Nanobody substitutions against a Chloroflexota thioredoxin-like protein

The target was a thioredoxin-like fold domain-containing protein from Chloroflexota: MKRSQSGFEQRRVYRRLRMLQIKVFGTTPPCANCKRAEVQAQKAADQFPGQVEVVKLDALGAEAEQFGLVTTPLVVVDEKVIGAGKVVPAERLISIIEKYIGAV

The starting nanobody, numbered sequentially along its chain, was: QVQLQESGGGLVQAGGSLRLSCAASGRTDGLYAMAWFRQTPGKEREFVAAIIWSDGRTLYADSVKGRLTISRGNAKNTVSLQMNVLKPDDTAVYYCAAFAIYDGSASIYWGQGTQVTVSS

Backbone model:
């Protein structure tokens, strides 16, 4: 038996799970290195069209609470801290994302 | 760099009140926020409260809401922590922290800490 509605819902769930987020936490307005980190994150996300998005967040906002008060920029890929207080190059983000997407 | 000095700690009976103060000095032009953390032996520092310098917005840990209040002090670059209805579990070293932007990044800078002891 085929459950087309269930299958459609599973594909939508997988797409949401596959829409990987690069979270860049910074000050508001963004600090200089926060801006640079956002540029690098966008360069990385551009290599995975439709699969990766960049999200800009405040380091003192609700979503940062799980990471504590940290240095900015704080760069997080799917809840894992990739860099704190430094600009993570797009090349490193691409490598990390390739491993993550390949494991799903 | 910014330098921080806490004051106002001490011994108080449960149910009592205490007011902590922290003054920021040195390089204060990069201040983005000031905060209080606390630490008991054997544990990591725990966030208590913060105030955003630009707009006065405050943030609190759930464990202290309604009892502890952060505010800007009367003196320049000063914050206070009003502590009411104190419990023995509030016993800790309280650290003032500054979230300051230097050289394009924000970092956390710490004071020396002030002891608060709440007796039963």
């Amino acid at each position: 038996m085929k459950r087309s509605q269930s299958g459609f819902e599973q594909r939508r769930v997988y797409r949401r799970l596959r829409m990987l987020q690069i979270k860049v936490f910074g000050t508001t307005p963004p600090c200089a290195n926060c801006k640079r980190a956002e540029v690098q994150a966008q360069k990385a996300a551009d290599q995975f069209p439709g699969q990766v998005e960049v999200v800009k967040l405040d380091a003192l906002g609700a979503e940062a609470e799980q990471f504590g008060l940290v240095t900015t920029p704080l760069v997080v890929v799917d809840e894992k801290v990739i860099g704190a207080g430094k600009v993570v190059p797009a090349e490193r983000l691409i490598s990390i994302i390739e491993k993550y997407i390949g494991a799903v | 760099q910014v330098q921080l000095q806490e004051s106002g700690g001490g011994l108080v009976q449960a149910g009592g009140s205490l007011r902590l103060s922290c003054a920021a000095s040195g390089r204060t032009d990069g201040l983005y926020a000031m905060a209080w953390f606390r630490q008991t032996p054997g544990k990591e520092r725990e966030f208590v409260a913060a105030i955003i310098w630009s707009d006065g917005r405050t943030l609190y840990a759930d464990s202290v809401k309604g009892r502890l209040t952060i505010s800007r002090g009367n003196a320049k670059n000063t914050v206070s922590l009003q502590m009411n209805v104190l419990k023995p579990d509030d016993t800790a070293v309280y650290y003032c922290a500054a979230f300051a932007i230097y050289d394009g990044s924000a970092s956390i800078y710490w004071g020396q800490g002030t002891q608060v002891t709440v007796s039963s």

All structures and binding effects were predicted by computation, and none was measured.

When I101G was modeled in the binder's CDR3, the complex was strongly destabilized. I101 had rested against target T27, and with glycine no reliable binding pose emerged. Lost packing or a looser loop may have been responsible in this setting. The starting sequence remained the working design.

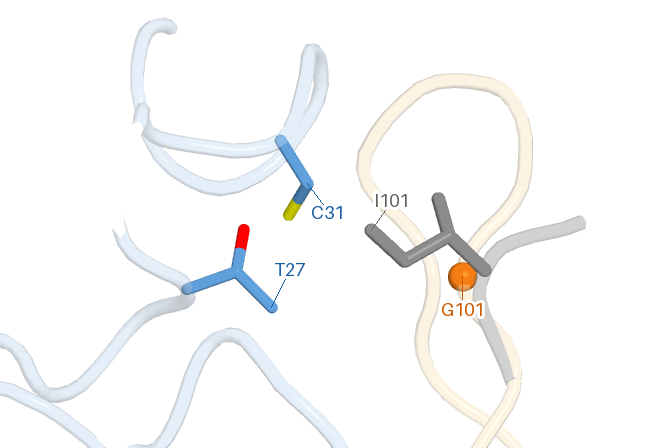
I101G is overlaid on the earlier pose near target T27 and C31, with the old side chain gray, the new residue orange and target residues blue. These views use one predicted model apiece and draw its polar contacts as dashes; the discussion ignores those that don't recur across predictions.

For predicted binding, the CDR3 combination F99N, S105R and I108L was very harmful. Binder F99 had covered target A59 and L60, binder I108 had met target L69, and binder S105 had hydrogen-bonded to target N33 and the T72 backbone. The candidate could not be placed with confidence. An amide on a nonpolar patch and a long arginine in a small polar site were both plausible causes.

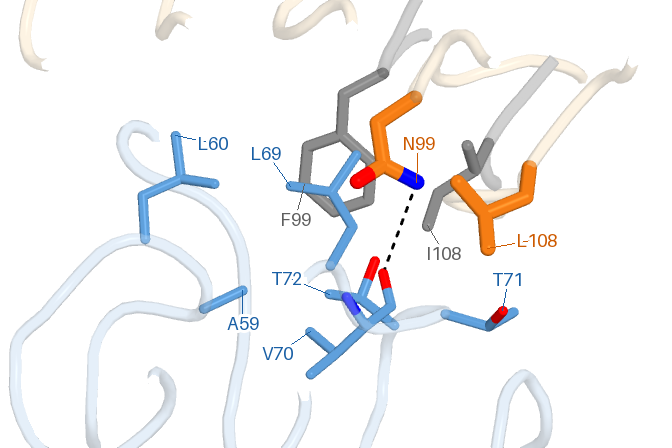
F99N and I108L are shown with target A59, L60 and L69 through T72.

Swapping in I101F was predicted to leave a much weaker binder. Isoleucine's contact with target T27 gave way to an uncertain pose. Phenylalanine is also hydrophobic, so the difficulty may have been the ring's size or shape.

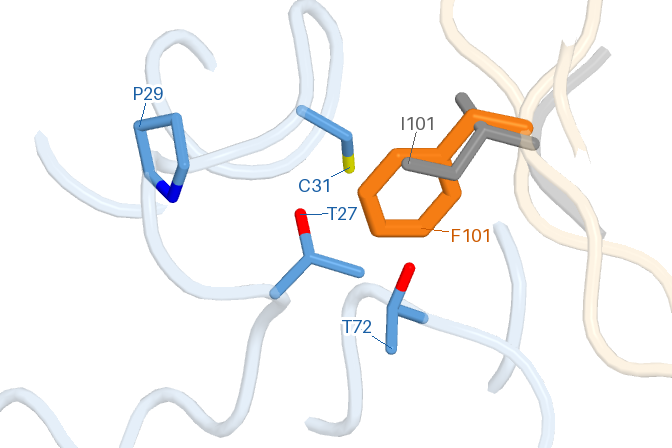
I101F is overlaid on the earlier pose beside target T27, P29, C31 and T72.

Where F99L was made in CDR3, predicted affinity climbed. Phenylalanine had lain against target A59 and L60, whereas leucine reached target L69. A smaller, more flexible hydrophobic side chain may have fitted better between the target's two leucines. This candidate became the working design.

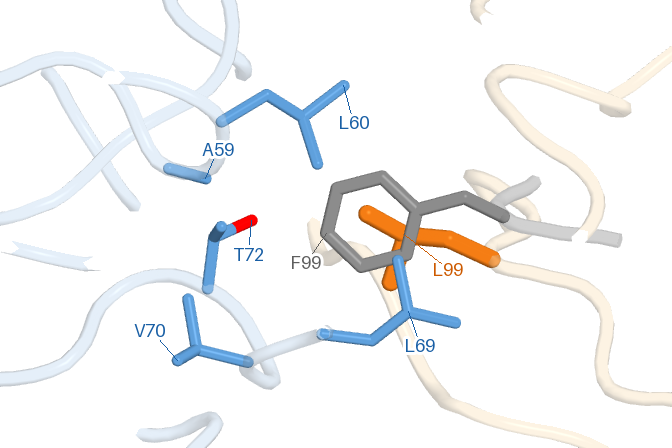
F99L is shown among target A59, L60, L69, V70 and T72.

The computed binding call for S107H, also in CDR3, was a gain. Serine had only grazed target T71, and histidine made no lasting contact, so its own contacts did not explain the result. The backbone of binder D103 gained a hydrogen bond to target N33, suggesting an indirect effect on loop shape. S107H joined F99L in the working design.

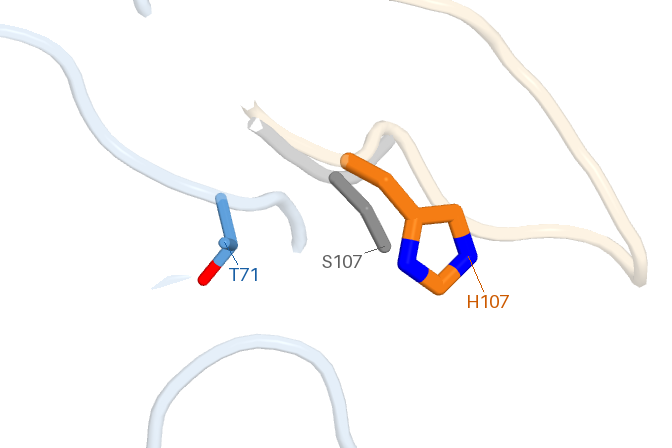
S107H is shown beside target T71.

When Y102R, S105N and I108L were modeled together in CDR3, the complex was greatly destabilized. Binder Y102 had made no consistent contact, but S105 had bonded to target N33 and T72, and I108 had lain along target L69, V70 and T71. No dependable pose remained to show which substitution mattered.

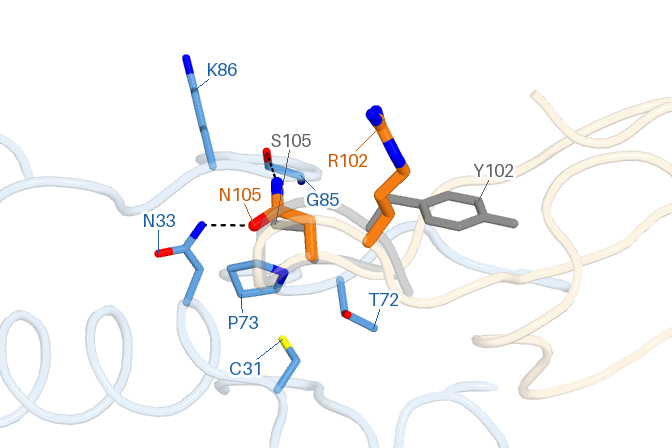
S105N and Y102R are shown with target C31, N33, T72, P73, G85 and K86.

Combining L31I and Y32N in CDR1 with A106S in CDR3 was very harmful to modeled binding. Binder position 31 had no stable contact before or after. N32 kept the tyrosine's contact with target T27 but lost its hydrogen bond to the target T28 backbone. Binder S106 kept the main-chain bonds to target T72 and traded alanine's packing for side-chain hydrogen bonds, while binder S105 gained a bond to the target G85 backbone. Extra hydrogen bonds did not ensure a better design, perhaps because polar groups must shed water to form them.

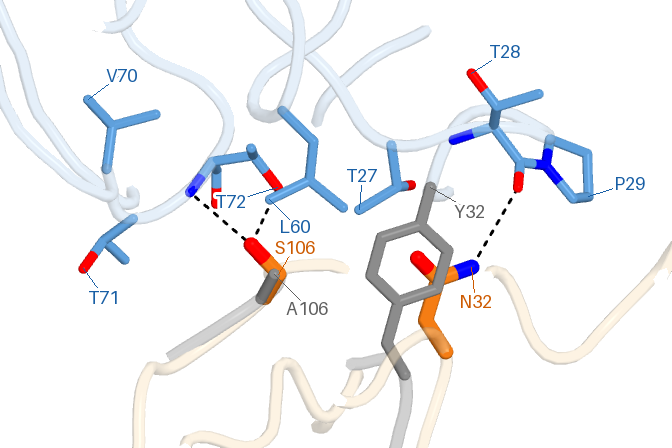
A106S and Y32N are shown with target T27 through P29, L60 and V70 through T72.

Introducing S105N alone was expected to give a far weaker binder. Serine had bridged target N33 and the T72 backbone, and the asparagine candidate had no trustworthy pose. The longer side chain may not have fitted the loop as it then stood.

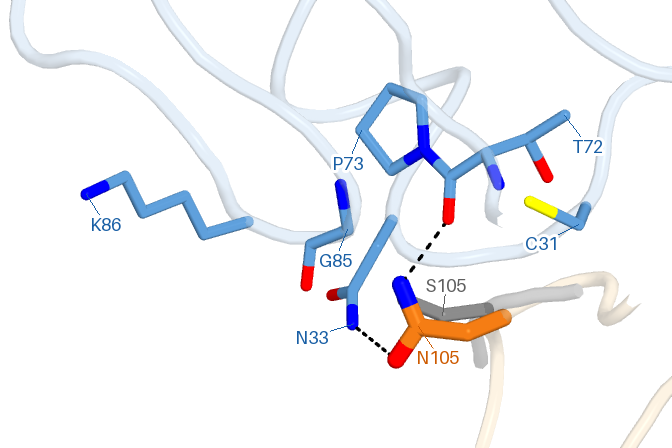
S105N is shown near target N33, T72, P73 and G85.

With L99T, predicted affinity fell sharply. In the working design, L99 touched both target L60 and L69, whereas threonine only brushed L60. The pose moved, and binder W110 lost contact with target L69. Threonine was probably too short and polar for this patch.

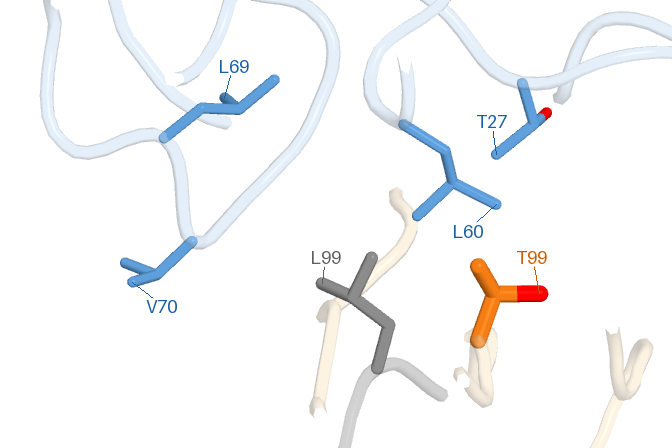
L99T is shown with target T27, L60, L69 and V70.

The predicted binding call for S105V was a large loss. Valine lacks the hydroxyl through which serine had bonded to target N33 and T72, and the candidate found no convincing pose. A branched, nonpolar group apparently suited this polar site poorly.

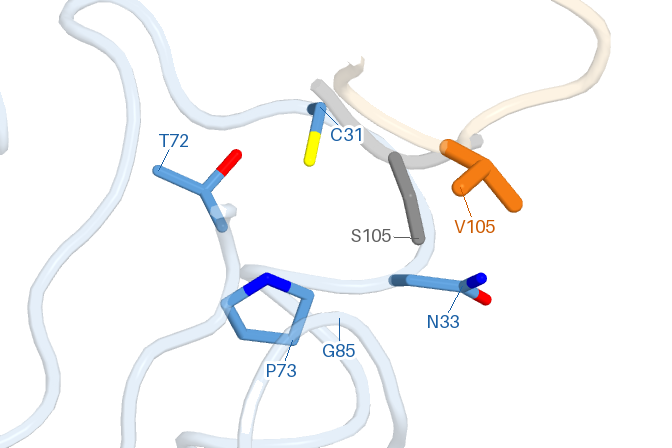
S105V is shown beside target C31, N33, T72, P73 and G85.

When Y32N, S105Y and A106S were modeled, the complex was severely destabilized. Binder Y105 lay against target N33, P73, G85 and K86 but lacked serine's hydrogen bonds. Binder N32 only skimmed target T27 through P29, losing the bond to T28, and binder S106 bonded to target T72 without alanine's packing. The pose shifted, separating binder F37 and L99 from target L69, and binder L59 from target L60. The new tyrosine contacts may have come at the expense of hydrophobic packing elsewhere.

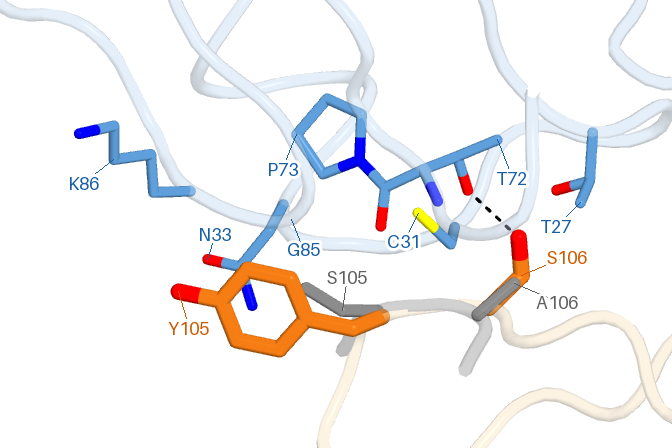
S105Y and A106S are shown with target N33, T72, P73, G85 and K86.

For computed binding, L59Y in CDR2 with G104F and I108L in CDR3 was very damaging. Binder Y59 still met target L60. Binder F104 leaned on target A32 and N33, keeping glycine's backbone bond to N33 but losing that to A32. Binder L108 held target L69 but released V70 and T71. The bond from binder D103 to target N33 and the contact of binder W110 with target L69 also disappeared. This suggested a poorer CDR3 fit, although no substitution was isolated.

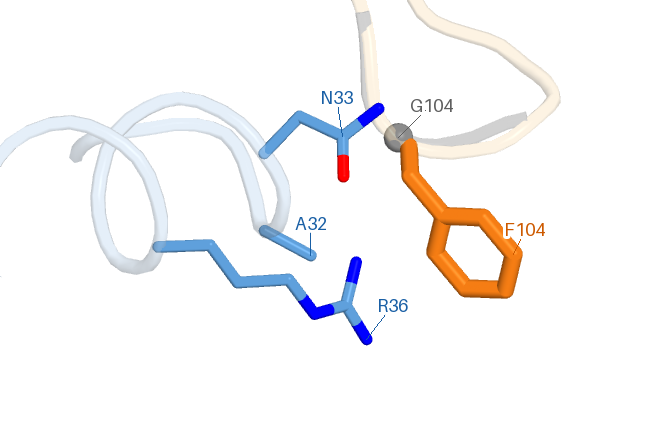
G104F is shown beside target A32, N33 and R36.

Swapping in I101G, S105N and A106G together was predicted to make a stronger binder. G101 gave up the contact with target T27. N105 kept a hydrogen bond to target N33, rested on T72 and bonded to the backbone of G85 instead of that of T72. Binder G106 lost alanine's packing but preserved the main-chain bonds to target T72.

The pose also shifted. Binder A35 gained target L60, framework F37 moved from target L69 to L60 and E65, binder L59 left target L60, and binder Y32 lost its bond to target T28. I101G and S105N had each been very harmful alone, though I101G was tested only on the starting sequence. The glycines may have let CDR3 resettle around the asparagine, but the gain could be credited only to the set. All three entered the working design.

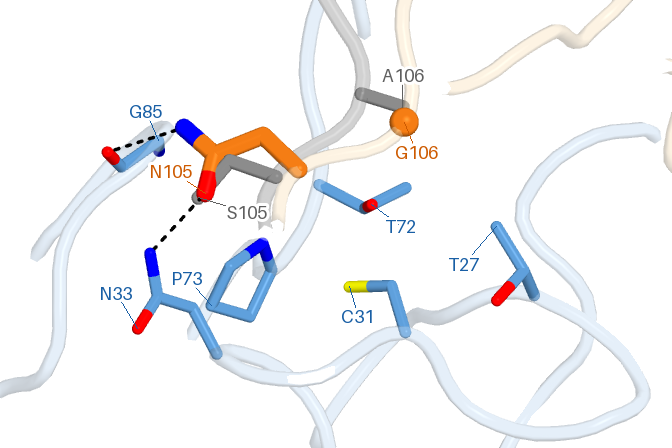
S105N and A106G are shown with target T27, C31, N33, T72, P73 and G85.

Where D55K and L59V in CDR2 were combined with N105D, modeled affinity dropped steeply. Binder D55 had scarcely reached target T28, binder L59 had rested on target D58, and binder N105 had linked target N33 and G85. No reliable pose survived. Aspartate cannot donate a side-chain hydrogen bond to a backbone carbonyl as asparagine can, which offered one explanation, but the CDR2 changes could also have contributed.

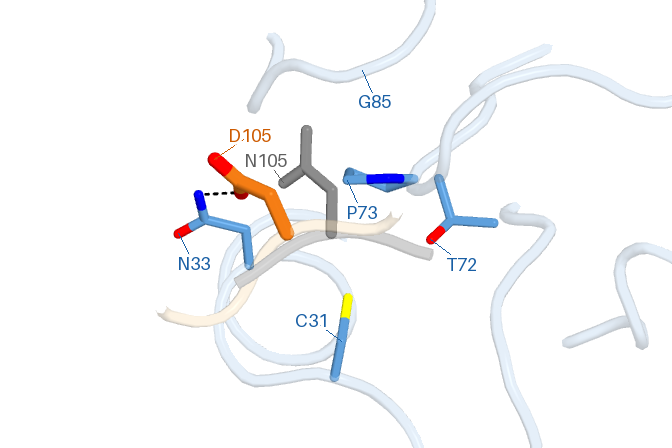
N105D is shown near target C31, N33, T72, P73 and G85.

The computed call for L99I was a large loss in binding. Leucine now contacted target T27, A59 and L60, and isoleucine kept only T27 and L60. Binder A35 and F47 lost target L60, and binder F37 lost target E65. New contacts from binder R45, N105 and I108 to target E65, G85 and A59, respectively, did not compensate. Branching next to the backbone may have changed how the neighboring surface seated.

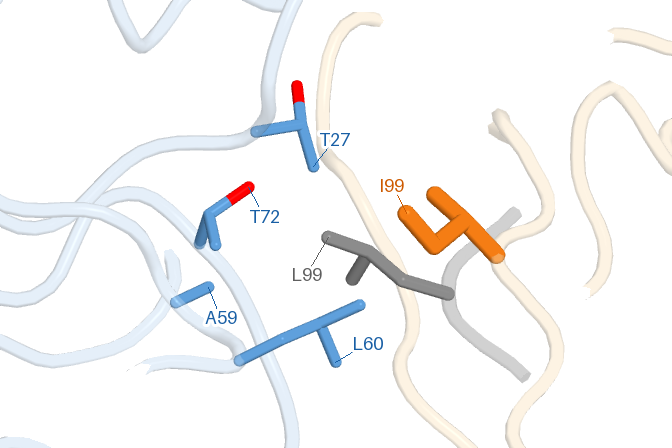
L99I is shown among target T27, A59, L60 and T72.

When R57H was modeled in CDR2, the complex was strongly destabilized. Arginine had formed a salt bridge with target D58, while histidine held no persistent contact, probably because it is shorter and mostly neutral. Binder R45 gained target E65, but binder F37 lost it, and binder A35 and F47 again parted from target L60. The substitution was not kept.

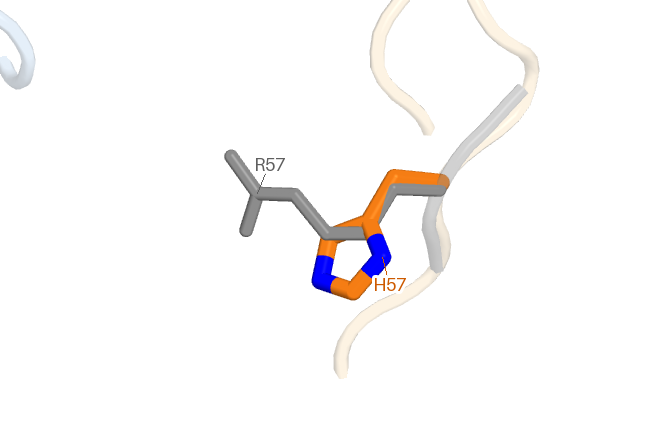
R57H is shown with the earlier binder overlaid on the new pose.

The best design carried F99L, I101G, S105N, A106G and S107H. It was predicted to bind far better than the start, with a confidently modeled interface, and its sequence was: QVQLQESGGGLVQAGGSLRLSCAASGRTDGLYAMAWFRQTPGKEREFVAAIIWSDGRTLYADSVKGRLTISRGNAKNTVSLQMNVLKPDDTAVYYCAALAGYDGNGHIYWGQGTQVTVSS

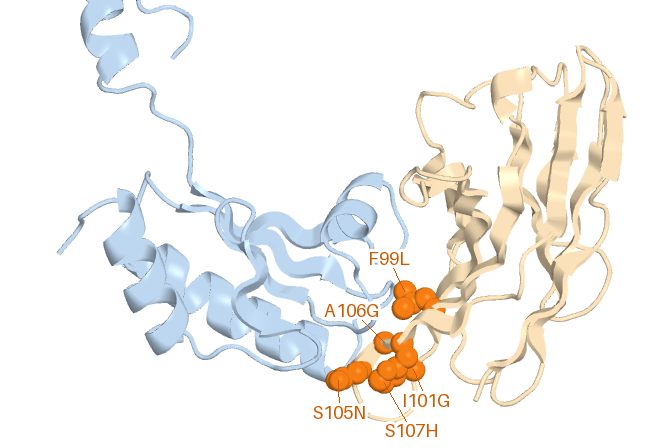
The whole final complex is shown with the target pale blue, the binder pale orange and side chains that differ from the start as orange spheres.

The predictions favored hydrophobic cover for target L60 and L69. Binder A35, F37, F47, L99 and I108 gathered around L60, with I108 also reaching target L69 and pairing with the V70 backbone. Binder position 99 did best as leucine, ahead of phenylalanine, threonine and even isoleucine. Nearby, the models preferred a long, positive arginine at binder position 57 opposite target D58, and binder Y32 stayed against target T27.

They also favored a CDR3 that bonded through its main chain, with G104 against target A32 and N33 and G106 against target T72. Between them, binder position 105 called for a compact, neutral hydrogen-bonding side chain: serine in the original loop, or asparagine when accompanied by G101 and G106. Histidine was preferred to serine at binder position 107 and ended up against target T71. The predictions argued against valine at 105, phenylalanine at 101, and making I101G or S105N alone. Y32N, G104F, A106S, I108L and charged or aromatic residues at 105 appeared only in losing combinations, so the case against each was less certain.